The SMI1/KNR4 family protein from Bacillus poses a mixed chemical problem. The site addressed here is rich in aspartate and glutamate, yet it also holds an arginine, aromatic side chains and a run of glycines that offers little except backbone. A binder has to cover this surface while making up for the water it strips from polar groups.

Target sequence: MINLPQIPHLHMNEPASDKHIKEAESQLNMVLPDAYKNLLKQTNGCSVGGDVLLYGTVDITERNATWEVQQYASGYVAIGDDGGGQVLLMRLVEEEKGMDC

Starting antibody Fv: VH: EVQLQESGPSLVKPSQTLSLTCSVTGDSISSRAWSWIRKFPGNKLEYMGYILLPGYTRYHPSLKSRISITRDTSKNQHYLQLSSVTTEDTATYYCANFQLRYWGEGTLVTVSA VL: DIVLTQSPATLSVTPGDSVSLSCRASQSVKRPLHWYQQKSHESPRLLIKYASELLSGIPSRFSGSGSGTDFTLSINSVETEDFGMYFCQQDSSSPFTFGGGTKLEIK

Computed backbone of the complex, before any changes:
């Protein structure tokens, strides 16, 4: 759980609805990580210091397509960027297949 | 602070290959995606192409047969090669990161006999 | 290709005026529409990313709005340092493209 109120210069949005989260998962054809979904339920994306953008449900599908994440990091999803060519990746949950997890 | 600097010839003859180097300081080039942009006389900007992690490249369709973007992580540099140049390739060339937050100073390349 | 059409081509103003610059996309770019300033003999400087996200270090008199196909860069009370070229740029769909620019000049 990210403790958002303790981050200075944070710009927050309205929480994402369960419907919008499921639509994003459908568009991405993946189950989003619980940690990222918990963030979305607190704020549907956010900006940190005007430099880092954490994606909301309206951006995440298009941004993952533009970064081409599935070409080079297929077990990950992009959840943000710094606007300067760095991408923030989160590992997808290895469900049903990860019996040793 | 990320800083970029272009280097290479300022004059290239038609039909030759234009080769430019982008030297990066303040960050490792392996942690970012990088791009090349050019500005023609008359203030028209063209996004020429980019190199993503782990080295995938994408190029403007009009340049695809002539352009190559590469990198050398040991030198912290990335490169532009543009073959078979004509006078229409005369422009100021900039290196930048993929999302164009950090830009080099730009270098004017003139293609002339 | 997504064509970005900027208007007006030239905007002549006096310092202290407030202005709006338009960028219109030929098809939807959603939010990845970015604004740059380029002064004579300088490299472009990123001002606004994702239509409305002001980059750190950029004066608060700059703001951006819009989504989809219609985008606006606003400068509240233009200062003498603001004169120069302004470009919009999209990285929603390859090939990524720039607008033709708006020149902001002193009246």

All structures and binding effects here are computed, not measured, and may be mistaken. Binder residues carry the prefix VH or VL, and unprefixed residues belong to the target; numbering is sequential along each chain. Each trial modifies the template, meaning the best design so far.

Here's what VH Tyr56Leu does to the starting binder: it raises predicted affinity. The CDR-H2 tyrosine lies against Gln71 and Tyr72 on a target helix, while leucine keeps the Gln71 contact and gives up Tyr72. A smaller aliphatic group may fit this surface more easily. The replacement enters the template.

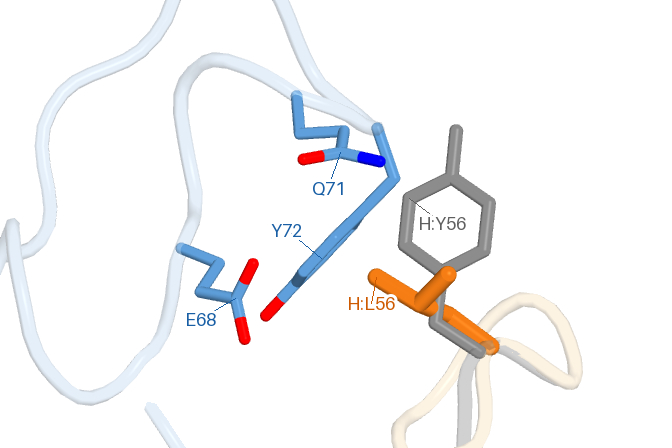
VH Tyr56Leu beside Glu68, Gln71 and Tyr72, with the old side chain gray, the new one orange and target residues blue. Here and below, any dashes link polar atoms that lie close in one sampled model; the description keeps to bonds found in a majority of the models.

Consider VH Arg32Ser. Relative to the template, predicted affinity is sharply lowered. This CDR-H1 arginine forms a salt bridge with Asp82, hydrogen-bonds to Gln86 and the Gly84 backbone, and lies along Gly85 and Gln86. Serine only grazes Gly85, and the neighboring backbone bond from VH Ala33 to Gly85 disappears. Both reach and charge probably matter.

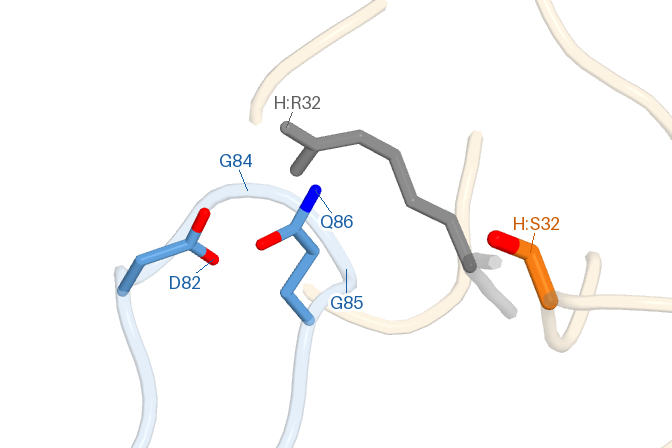
VH Arg32Ser with target Asp82, Gly84, Gly85 and Gln86.

If the binder is given VH Gln99His, it is expected to bind worse. In CDR-H3, histidine preserves glutamine's contacts with Trp67, Asp81 and Gly83 and its bond to the Gly85 backbone, but loses the hydrogen bond to Asp81. New contacts nearby apparently cannot compensate.

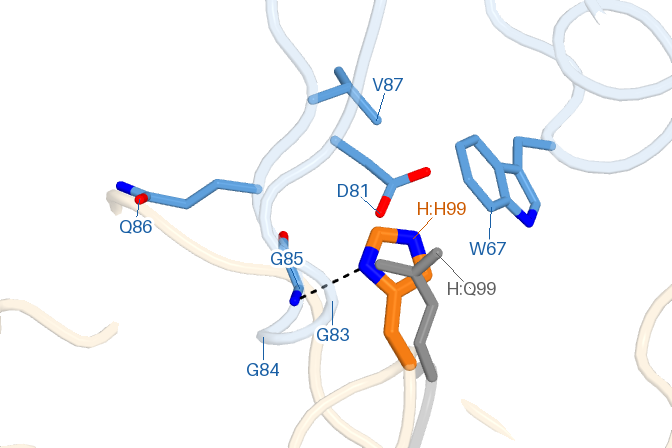
VH Gln99His with target Trp67, Asp81 and Gly83 through Val87.

Bottom line on VH Gln99His/VH Arg101Gln/VL Tyr50Glu/VL Ser92Asn: much poorer predicted binding. The complex cannot be modelled reliably, so the new contacts are unknown. The set removes an arginine paired with Asp51 and puts a carboxylate where tyrosine bonds to Arg63 and Asp81. That shift toward negative charge plausibly suits an acidic site badly, but no single replacement can be blamed.

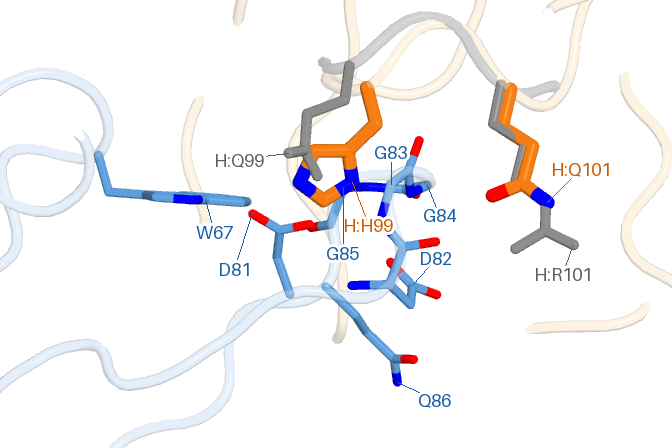
VH Gln99His/VH Arg101Gln laid onto the template's pose, with target Trp67 and Asp81 through Gln86.

Here's what VL Leu55Glu does: it raises computed affinity. The CDR-L2 leucine only skims Gly50 and Asp51, and glutamate brings a like charge close to Asp51. Around it, VL Lys49 moves its backbone bond from Asp51 to Gly50 and VL Ser56 releases Asp51; elsewhere, VH Ala33 meets Trp67 and VH Asn97 bonds to the Gly83 backbone. The glutamate's own contacts do not explain the gain. It joins the template.

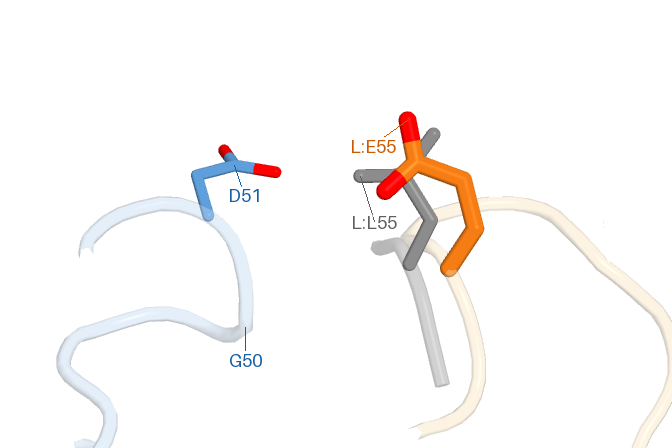
VL Leu55Glu with target Gly50 and Asp51.

Consider VL Tyr50Trp. Modelled affinity falls below the template's. The CDR-L2 tyrosine rests on Leu53 and Arg63 and hydrogen-bonds to the latter. Tryptophan touches both and reaches Asp59, but lacks the bond. Its larger, rigid ring may be an awkward fit here.

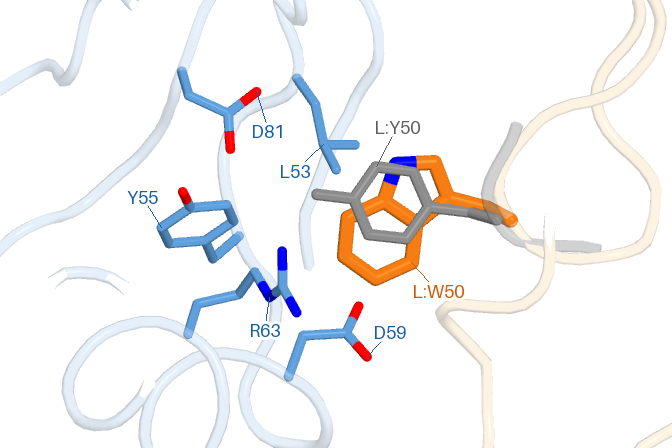
VL Tyr50Trp with target Leu53, Tyr55, Asp59, Arg63 and Asp81.

Given VH Phe98Tyr, the binder is predicted to bind far worse. The CDR-H3 phenylalanine sits against Thr66 and Trp67. Tyrosine stays on Trp67 and bonds to the Thr66 backbone, while VL Asp91 loses its own bond to Thr66. Accommodating the hydroxyl may cost more than its new bond returns.

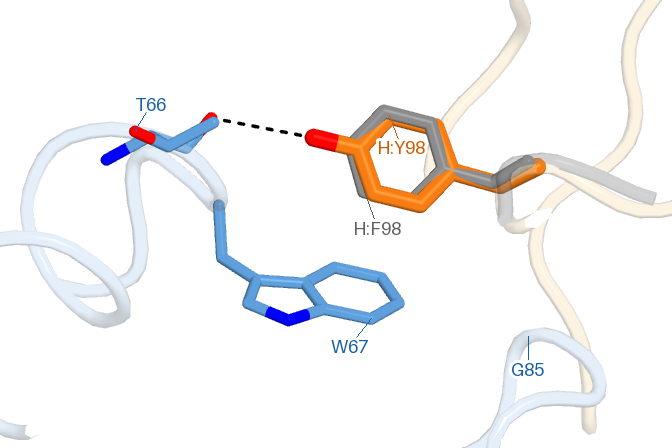
VH Phe98Tyr with target Thr66, Trp67 and Gly85.

Bottom line on VH Arg101Gln: much weaker modelled binding. This CDR-H3 arginine makes a salt bridge with Asp51 and a hydrogen bond to the Asp82 backbone. Glutamine lies against Gly83 and Gly84 but makes neither interaction, suggesting that a shorter, neutral side chain cannot link the two aspartates.

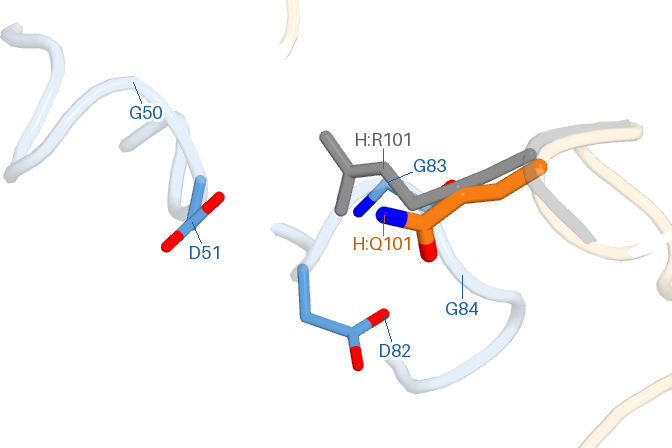
VH Arg101Gln with target Gly50, Asp51 and Asp82 through Gly84.

Here's what VH Phe98Met does: it greatly lowers predicted affinity. Methionine retains Trp67 but loses Thr66, and the VL Asp91 bond to Thr66 again disappears. Taken with the tyrosine result, this suggests a need for a flat, wholly nonpolar ring.

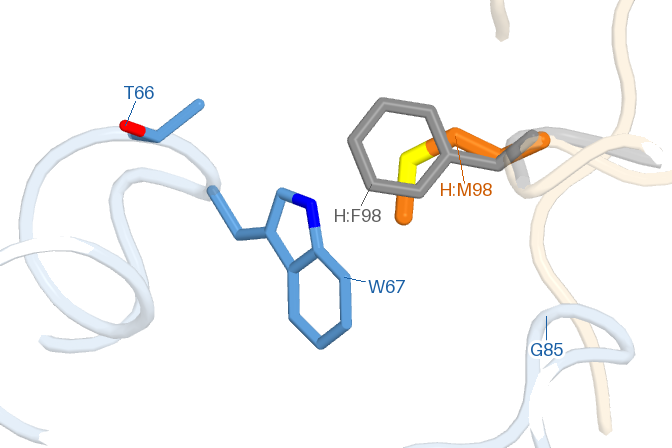
VH Phe98Met with target Thr66, Trp67 and Gly85.

Consider VH Arg101His. Predicted affinity is lowered relative to the template. Histidine merely brushes Gly83, leaving the Asp51 salt bridge and Asp82 backbone bond unmade. Short and mostly neutral, it probably shares glutamine's shortcomings, though the contacts do not explain its milder penalty.

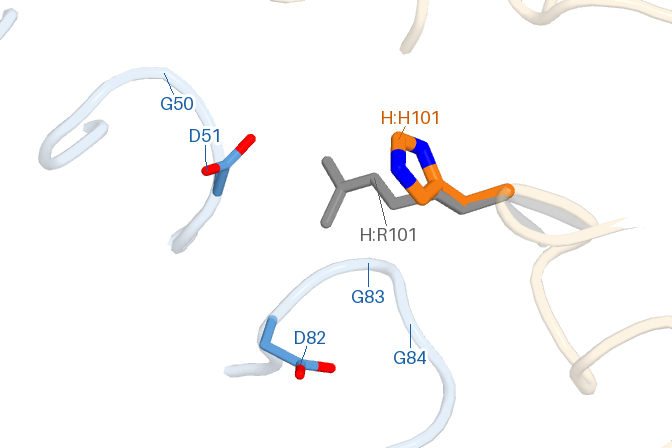
VH Arg101His with target Gly50, Asp51 and Asp82 through Gly84.

If the binder receives VL Pro32Asn, it is expected to bind much worse. The CDR-L1 proline rests against Arg63. Asparagine hydrogen-bonds to Glu62 and Arg63, but VL Tyr50 loses its Arg63 bond and VL Arg31 its packing against Asp59. Proline's rigidity may be what positions these neighbors.

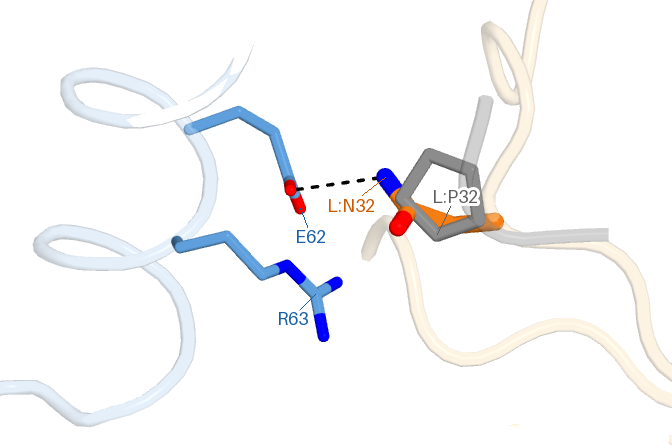
VL Pro32Asn with target Glu62 and Arg63.

Bottom line on VH Arg32Lys: poorer predicted binding. Lysine still lies along Gly85 and Gln86, which may be why it costs less than serine. It misses the Asp82 salt bridge and the bonds to Gly84 and Gln86, so positive charge alone seems no substitute for arginine's broad array of hydrogen-bond donors.

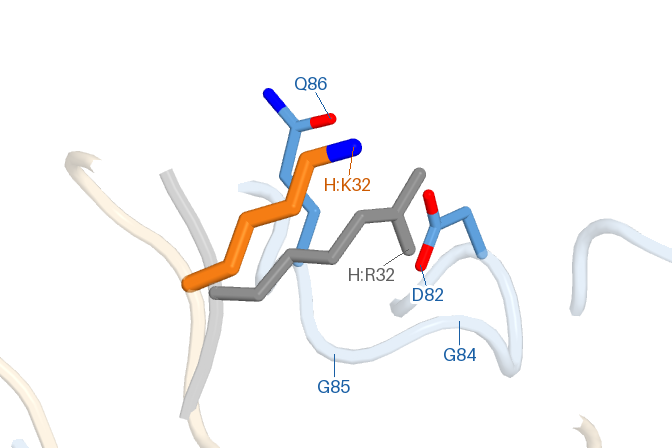
VH Arg32Lys with target Asp82, Gly84, Gly85 and Gln86.

Here's what VH Leu53Phe/VL Lys49Arg/VL Tyr50Met/VL Ser92Asn does: it raises predicted affinity. In CDR-H2, VH Phe53 keeps leucine's contact with Tyr72, now with an aromatic ring. In the framework, VL Arg49 exchanges lysine's Gly50 backbone bond for one to Asp51, touches Leu53 and forms a salt bridge with Asp81. VL Met50 gives up tyrosine's Arg63 hydrogen bond but fits against Leu53, Asp59 and Arg63. In CDR-L3, where serine makes only glancing contact, VL Asn92 bonds to Glu62 and, through its backbone, to Thr66.

Better pairing with the target's carboxylates may account for the gain, although the individual contributions cannot be separated. All four replacements enter the template.

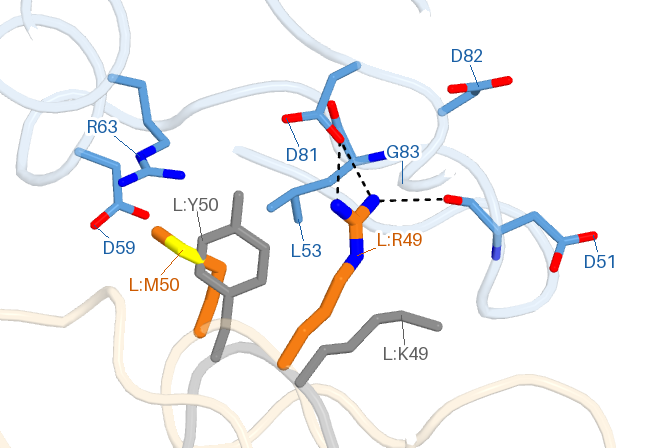
VL Lys49Arg/VL Tyr50Met with target Asp51, Leu53, Asp59, Arg63 and Asp81 through Gly83.

Consider VH Arg32Ser/VH Phe98Tyr/VL Arg31Lys/VL Ser56His. Computed affinity drops far below the template's. VH Ser32 touches Gly85 but loses arginine's polar interactions, and VH Tyr98 adds Gly85 to the existing Trp67 contact. VL Lys31 preserves the Asp59 salt bridge, while VL His56 adds bonds to the Gly49 and Gly50 backbone. Both VH replacements are strongly unfavorable alone in earlier trials, so they probably dominate.

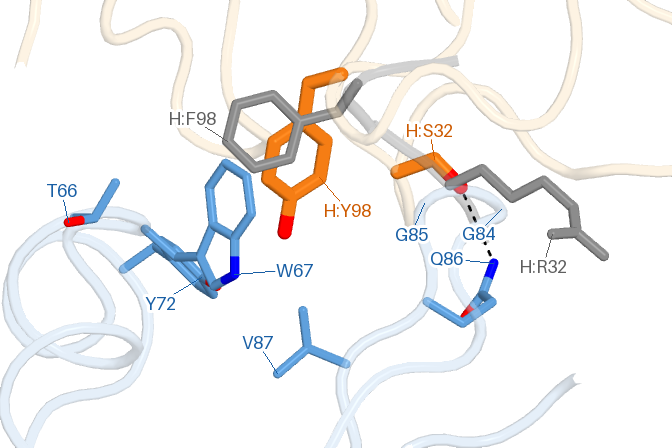
VH Arg32Ser/VH Phe98Tyr with target Thr66, Trp67, Tyr72 and Gly84 through Val87.

Given VH Asn97Tyr, the binder is predicted to bind worse. The CDR-H3 asparagine hydrogen-bonds to the backbone of Gly83 and Gly84, whereas tyrosine only leans on Gly84. A compact amide appears better matched to this exposed backbone.

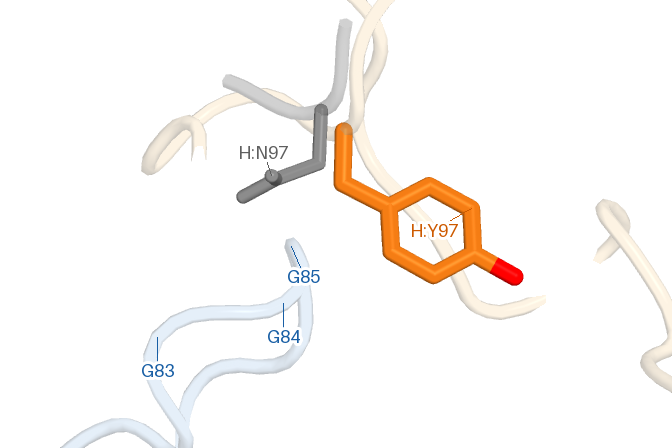
VH Asn97Tyr with target Gly83, Gly84 and Gly85.

Bottom line on VH Arg32Thr: much poorer computed binding. Threonine makes no lasting contact, forfeiting arginine's hold on Asp82 and Gly84 through Gln86, and CDR-H2 contacts with Trp67, Glu68 and Tyr72 are also lost. Like serine, it seems too short to engage the loop.

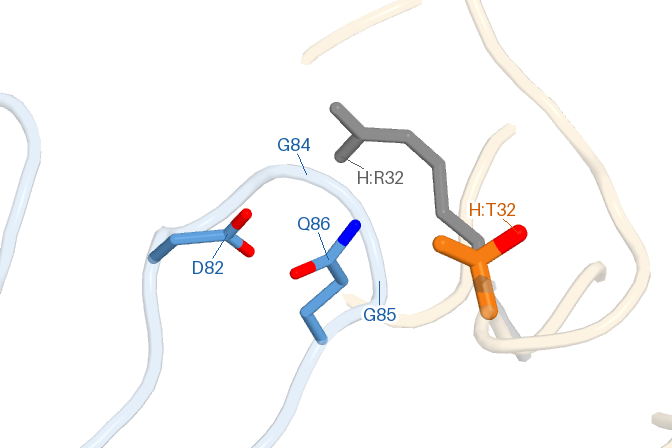
VH Arg32Thr with target Asp82, Gly84, Gly85 and Gln86.

Here's what VH Arg32Gln/VH Arg101Asn/VL Glu53His/VL Asp91Lys does: it greatly lowers predicted affinity. No dependable pose emerges to show new contacts. The replaced residues supply salt bridges to Asp82, Asp51 and Arg63, plus the VL Glu53 contact with Leu53. Losing those pairs and introducing lysine where aspartate faces Arg63 plausibly disrupts the charge match.

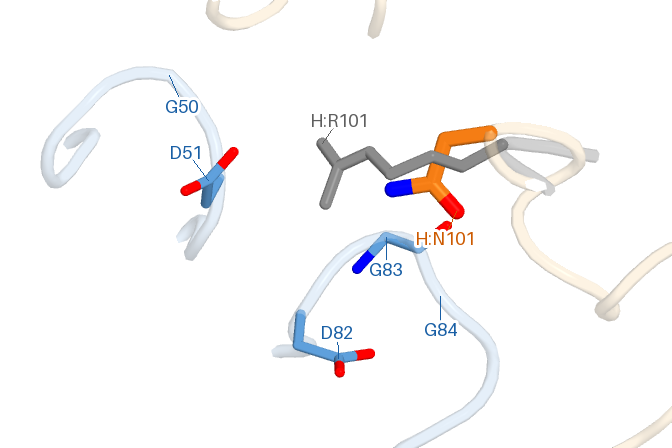
VH Arg101Asn laid onto the template's pose, with target Gly50, Asp51 and Asp82 through Gly84.

The best design overall carries VH Leu53Phe/VH Tyr56Leu/VL Lys49Arg/VL Tyr50Met/VL Leu55Glu/VL Ser92Asn. It is predicted to bind far better than the starting Fv, and its interface is modelled with confidence.

Final sequence: VH: EVQLQESGPSLVKPSQTLSLTCSVTGDSISSRAWSWIRKFPGNKLEYMGYILFPGLTRYHPSLKSRISITRDTSKNQHYLQLSSVTTEDTATYYCANFQLRYWGEGTLVTVSA VL: DIVLTQSPATLSVTPGDSVSLSCRASQSVKRPLHWYQQKSHESPRLLIRMASELESGIPSRFSGSGSGTDFTLSINSVETEDFGMYFCQQDNSSPFTFGGGTKLEIK

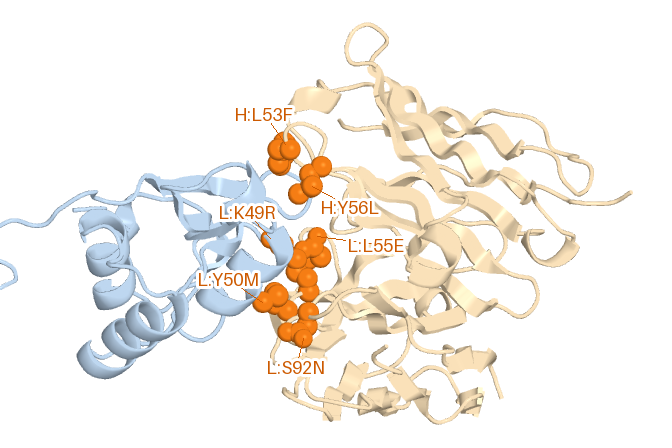
The final complex, with the target pale blue, the binder pale orange and side chains that differ from the start as orange spheres.

The predictions favor a binder that grips the target's acidic, glycine-rich loop with well-placed hydrogen bonds. VH Arg32 and VH Arg101 pair with Asp82 and Asp51, while the amides of VH Asn97 and VH Gln99 engage the glycine backbone and Asp81. Against the helical surface, they favor VH Phe98 on Trp67, VL Pro32 on Arg63, and leucine over tyrosine at VH 56. VL Arg49, VL Met50, VL Asn92 and VH Phe53 are supported only as a group, and VL Glu55 is favored without a clear structural reason. Salt bridges from VH Arg58 to Glu68, VL Arg31 to Asp59 and VL Asp91 to Arg63 persist in the model, though none is tested alone.

The predictions argue against replacing VH Arg32, even with lysine, or VH Arg101, and against putting rings in place of the CDR-H3 amides. They also disfavor tyrosine or methionine at VH 98, tryptophan at VL 50 and asparagine at VL 32. At this site, an added hydrogen bond appears to be a poor trade when it disturbs existing packing.